A tyrosine on one of the target's helices meets several binder side chains at the site studied here. The target is a co-chaperone DjlA N-terminal domain-containing protein from an unclassified Imperialibacter, possibly just one domain of it.

Target: MNAINDTMSYAIDRLQQEYQRYRPAKLTLEQFTYLVQMFPSLLVSMSDGVLDKEEWDAVLRAAENLGKNLAASPDEVESLSDVYKTEFRYLIDNSERWRKKFINALNDFLKEDPTAKDLVLESMYLFANATDGISSAEQKLIDELSSRLDLNN

Starting minibinder, 71 residues: RKPMTPEELSEYVREILRDEVPGATPEQAQSILVFAQMMLLVKMPDADETDVYQEVKRTYERIRAEYDAAQ

All structures and binding outcomes here are computed, and none has been checked by experiment. Substitutions are always in the binder, and each mutant is built on and compared with the baseline, the best design so far.

## Mutant 1

Glu20, in binder helix 1, lies near the like-charged target Asp118. What does Glu20Arg do?

Result: It is predicted to impair binding greatly and is dropped. No reliable pose emerges, so contacts cannot explain why a seemingly complementary charge fares poorly.

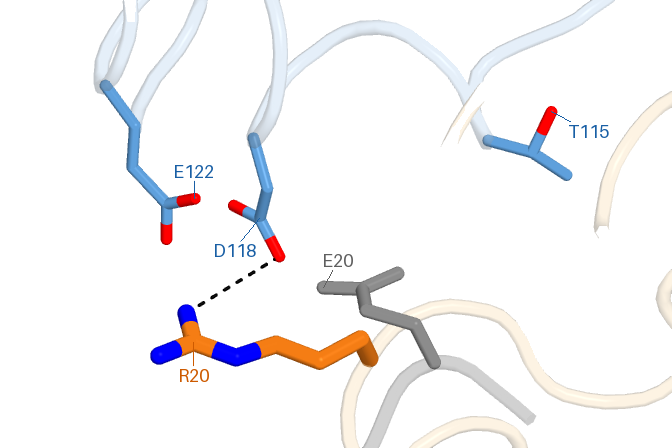
Glu20Arg near target Thr115, Asp118 and Glu122, with the old side chain gray, the new one orange and target residues blue. Dashes in these pictures mark polar contacts in a single prediction; only those that persist from model to model count as bonds in the text.

## Mutant 2

Phe35, in binder helix 2, rests against target Tyr34, Gln37, Leu119 and Ser123. How does Phe35Met fare?

Result: The modelled interface deteriorates sharply, leaving the pose uncertain, and Phe35 stays. Flexible methionine probably cannot replace the ring's broad surface.

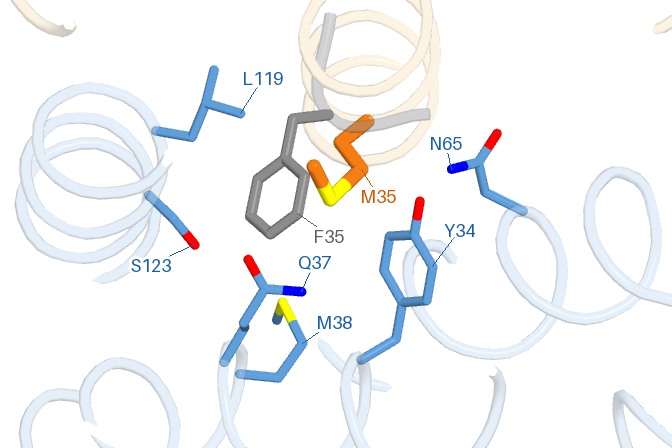
Phe35Met, overlaid on the baseline pose, with target Tyr34, Gln37, Leu119 and Ser123.

## Mutant 3

Binder Glu20 sits near target Asp118, while Met39 in helix 2 contacts target Glu122 and Leu126. What follows from Glu20Ser with Met39Ser?

Result: The predicted effect is strongly negative, with no dependable pose, and both are discarded. Lost methionine packing may matter, but neither substitution is isolated.

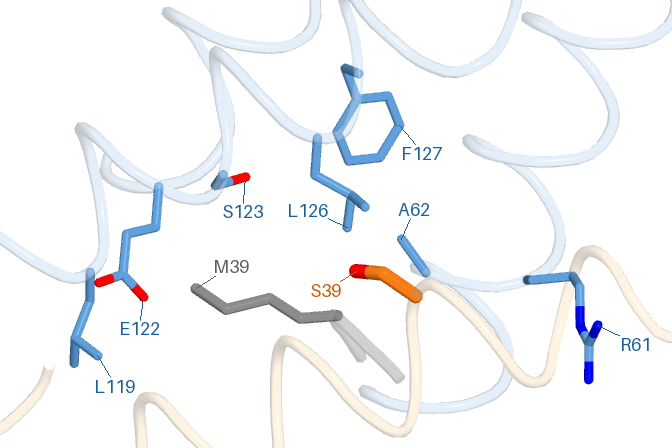
Met39Ser, overlaid on the baseline pose, with target Leu119, Glu122 and Leu126.

## Mutant 4

Binder Phe35 lies against target Tyr34 and its neighbors, and loop residue Glu49 is near target Glu64. What about Phe35Ile with Glu49Trp?

Result: The pair is predicted to impair binding severely and is rejected. The pose is unresolved. Losing the ring is again a plausible cause, though the tryptophan could contribute.

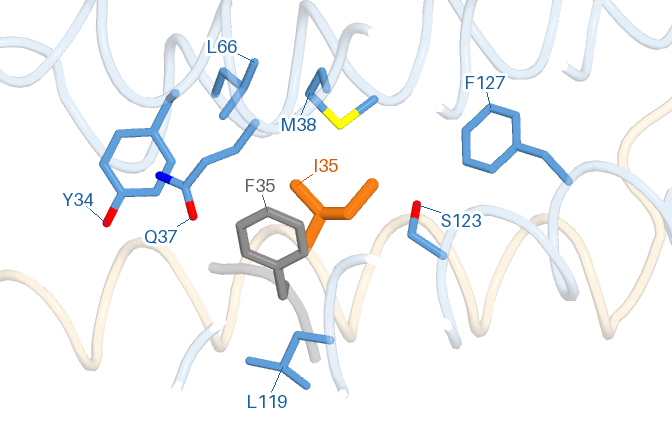
Phe35Ile with target Tyr34, Gln37, Met38 and Leu119.

## Mutant 5

In binder helix 2, Glu27 grazes target Asn2 and Ile32 has no steady partner. Loop residue Pro45 makes a backbone hydrogen bond with target Arg61. How do Glu27Asp, Ile32Phe and Pro45Ala combine?

Result: The modelled interface deteriorates greatly, so the baseline stands. Without a trustworthy pose, the cause remains open.

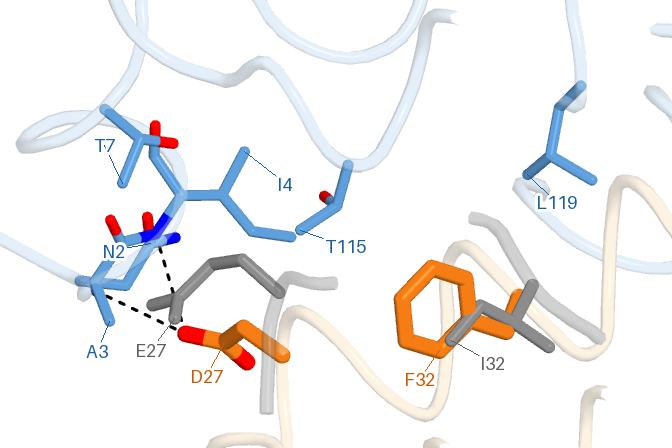
Glu27Asp and Ile32Phe with target Asn2, Thr115 and Leu119.

## Mutant 6

Gln37, in binder helix 2, hydrogen-bonds to target Asn69. What does Gln37Ser bring?

Result: The predicted effect is strongly negative, the pose is uncertain, and serine is set aside. It may be too short to reach the target, and it supports helices poorly.

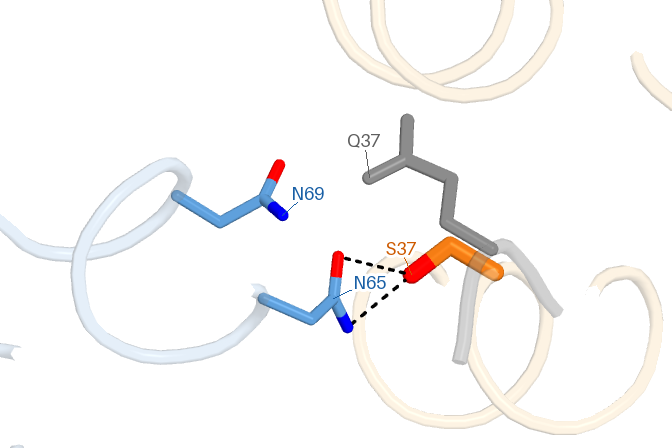
Gln37Ser with target Asn65 and Asn69.

## Mutant 7

Binder Gln37 bonds to target Asn69, neighboring Met38 contacts target Met38 and Ala62, and loop residue Asp48 has no steady partner. What happens with Gln37Leu, Met38Leu and Asp48Glu?

Result: The trio is predicted to improve binding and becomes the baseline. Leu37 only brushes target Asn65 and Asn69, so the old hydrogen bond appears dispensable here. Leu38 adds target Leu66 to its partners, and the longer Glu48 forms a salt bridge with target Lys68.

The pose also shifts. Binder Arg1 engages target Glu122 and Tyr125, binder Tyr12 meets Glu122, and binder Glu20 no longer sits close to target Asp118. Hydrogen bonds from binder Gln28 to target Thr115 and binder Ser31 to target Tyr34 disappear. Better packing and charge pairing may both help, but no single substitution can be credited.

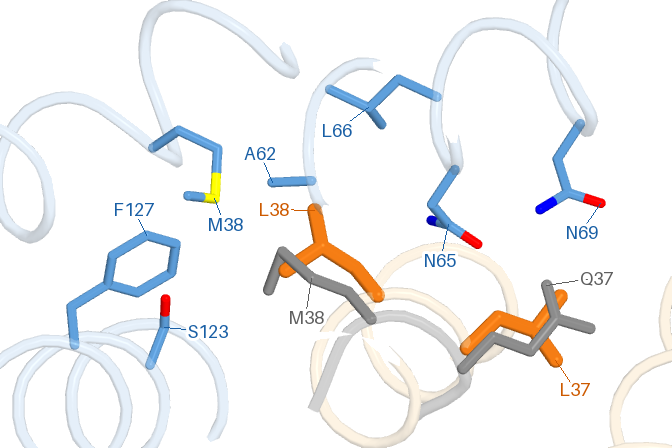
Met38Leu and Gln37Leu with target Met38, Ala62, Asn65, Leu66 and Asn69.

## Mutant 8

Binder Arg1 pairs with target Glu122 and lies against Tyr125. Binder Ile32 now contacts target Leu119, and Glu48 pairs with target Lys68. How do Arg1Val, Ile32Val and Glu48Ala fare?

Result: The modelled interface deteriorates sharply, no clear pose remains, and none is kept. Removing the salt bridges is a likely cause, possibly alongside reduced packing.

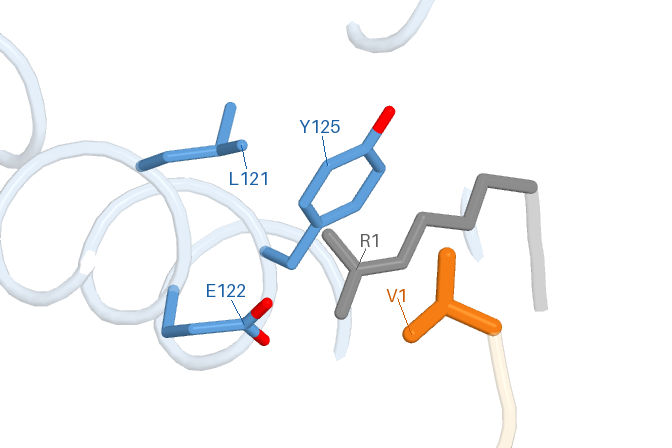
Arg1Val, overlaid on the baseline pose, with target Leu121, Glu122 and Tyr125.

## Mutant 9

Tyr12, in binder helix 1, leans on target Glu122. What does Tyr12Trp do?

Result: The predicted effect is positive, and Trp12 is carried forward. It covers target Asp118 and Leu119 as well as Glu122, which binder Met39 also regains. The larger ring probably buries more of this helix face.

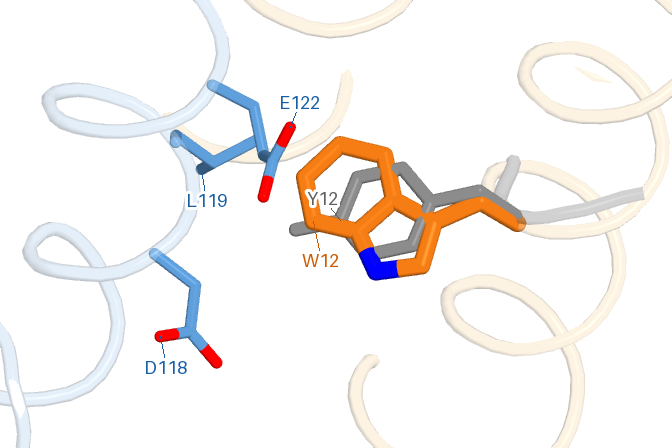
Tyr12Trp with target Asp118, Leu119 and Glu122.

## Mutant 10

Ala36, in binder helix 2, has no steady target contact. How does Ala36Leu compare?

Result: The modelled interface improves, and Leu36 joins the baseline. It only grazes target Leu119. Binder Tyr53 gains a hydrogen bond to target Asn65, while binder Gln28 loses one to target Asp113 and binder Val42 leaves target Leu126. These contacts do not clearly explain the gain.

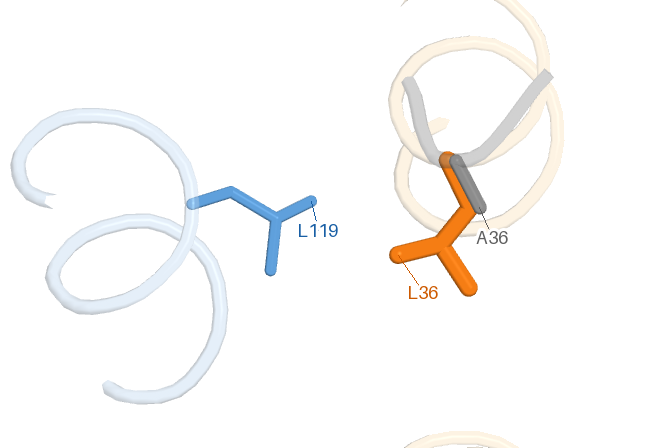
Ala36Leu with target Leu119.

## Mutant 11

At the binder's N-terminus, Arg1 pairs with target Glu122, lies against Tyr125 and makes a backbone hydrogen bond with Gln139. What follows from Arg1Trp?

Result: It is predicted to impair binding greatly, so Arg1 stays. Tryptophan contacts target Tyr125 and Ile134 but loses the polar interactions, and binder Ile32, Val34 and Val42 each lose packing. Charge seems more valuable here than bulk.

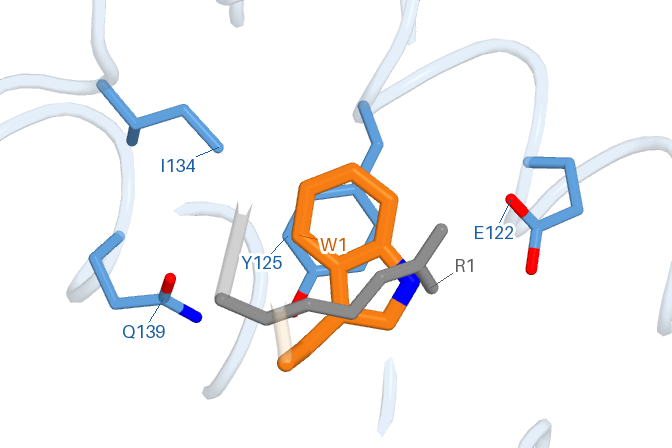
Arg1Trp with target Glu122, Tyr125, Ile134 and Gln139.

## Mutant 12

Binder Glu20 now touches and hydrogen-bonds to target Thr115. Leu41, in helix 2, contacts target Asn65 and makes a backbone hydrogen bond with Arg61. What about Glu20Arg with Leu41Ala?

Result: The predicted effect is positive, and both enter the baseline. Arg20 bonds to the Thr115 backbone and forms a salt bridge with target Asp118, while Ala41 retains leucine's contacts. Binder Gln28 recovers its bond to target Asp113, and Glu48 adds packing against target Lys68. Given mutant 1, arginine's effect may depend on the shifted pose, or alanine may supply the gain.

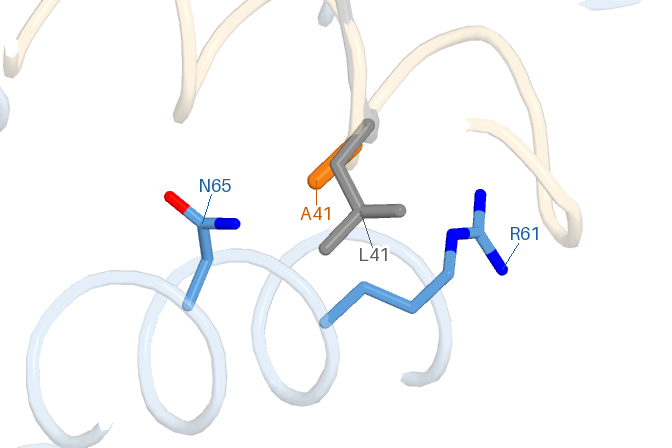
Leu41Ala with target Arg61 and Asn65.

## Mutant 13

Gln30, in binder helix 2, just brushes target Tyr34. What does Gln30Phe bring?

Result: The modelled interface deteriorates severely, and phenylalanine is rejected. The pose is unreliable, and so light a contact offers little explanation.

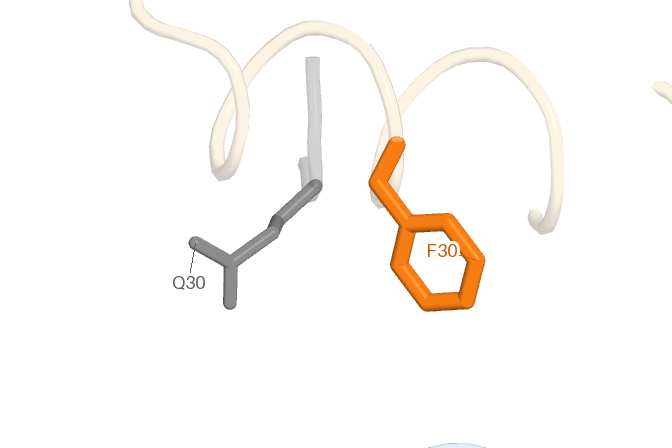
Gln30Phe, with no target residue close enough to draw.

## Mutant 14

Binder Val34 contacts target Tyr34 and Leu70. Binder Phe35 also meets Tyr34, among others, while Leu38 lies against target Met38, Ala62 and Leu66. How do Val34Ile, Phe35Met and Leu38Met combine?

Result: Together they are predicted to impair binding greatly, yield no settled pose and are dropped. Phe35Met is the leading suspect, given its effect alone in mutant 2.

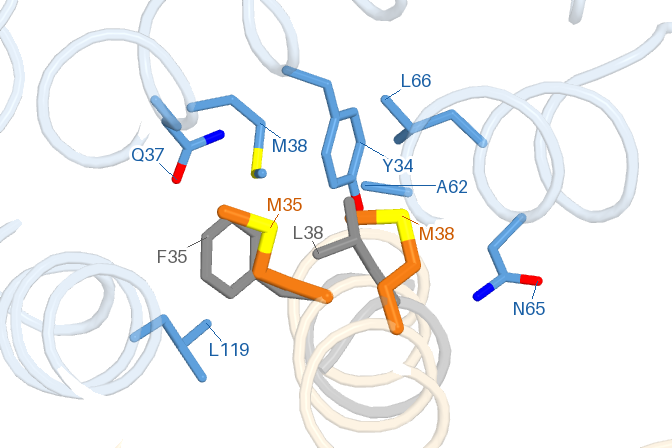
Phe35Met and Leu38Met with target Tyr34, Met38, Ala62 and Leu66.

## Mutant 15

Met4, in the binder's N-terminal loop, rests on target Glu122. What does Met4Leu do?

Result: The predicted effect is neutral, and Met4 remains. Leucine scarcely reaches Glu122, and binder Glu48 loses its packing on target Lys68, suggesting these contacts are minor.

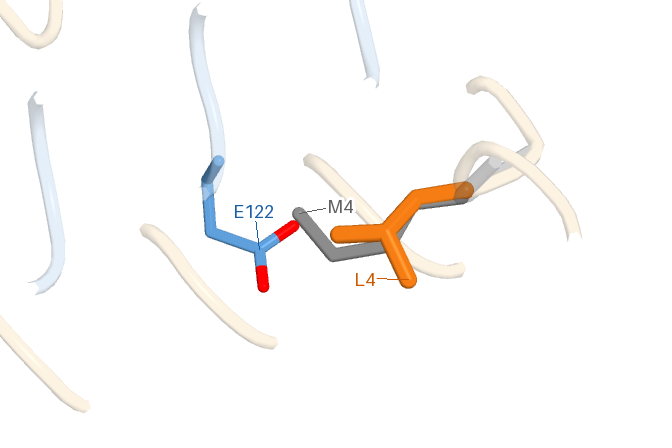
Met4Leu with target Glu122.

## Mutant 16

Binder Arg20 bonds to the backbone of target Thr115 and pairs with Asp118. How does Arg20Leu fare?

Result: The modelled interface is about as good as before, and Arg20 is retained. Leucine settles against Thr115, while binder Leu36 and Met39 pack against target Leu119. This packing may offset the lost salt bridge, which appears optional.

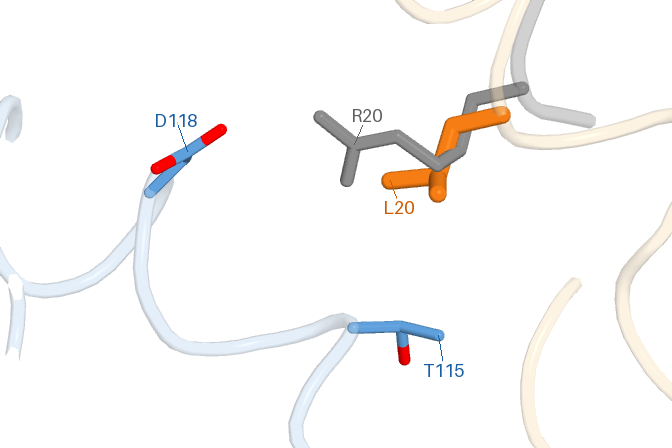
Arg20Leu with target Thr115 and Asp118.

## What the predictions favor

The best design is mutant 12, predicted to bind far better than the start. It carries Tyr12Trp, Glu20Arg, Ala36Leu, Gln37Leu, Met38Leu, Leu41Ala and Asp48Glu.

Final sequence: RKPMTPEELSEWVREILRDRVPGATPEQAQSILVFLLLMLAVKMPDAEETDVYQEVKRTYERIRAEYDAAQ

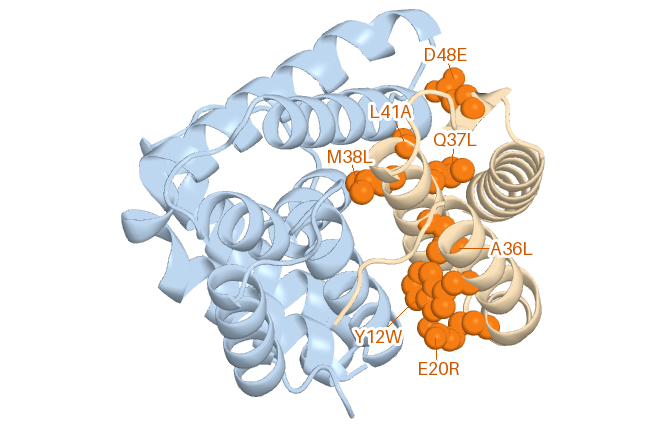
The final complex, with the target pale blue, the binder pale orange and substituted side chains as orange spheres.

The predictions favor a nonpolar face on binder helix 2. Phe35 supplies a ring against target Tyr34, Met38 and Leu119, Leu38 reaches target Ala62 and Leu66, and Met39 covers target Leu126. Leucine is preferred to alanine at binder position 36, and tryptophan to tyrosine at position 12, over target Asp118, Leu119 and Glu122.

Around this core, the models favor complementary charges: binder Arg1 for target Glu122 and, less certainly, binder Glu48 for target Lys68. In the final setting, binder position 20 accepts arginine or leucine, position 4 accepts methionine or leucine, and alanine suffices at 41. The predictions argue against removing the ring at binder position 35 or the charge at position 1, and against serine at 37 or phenylalanine at 30.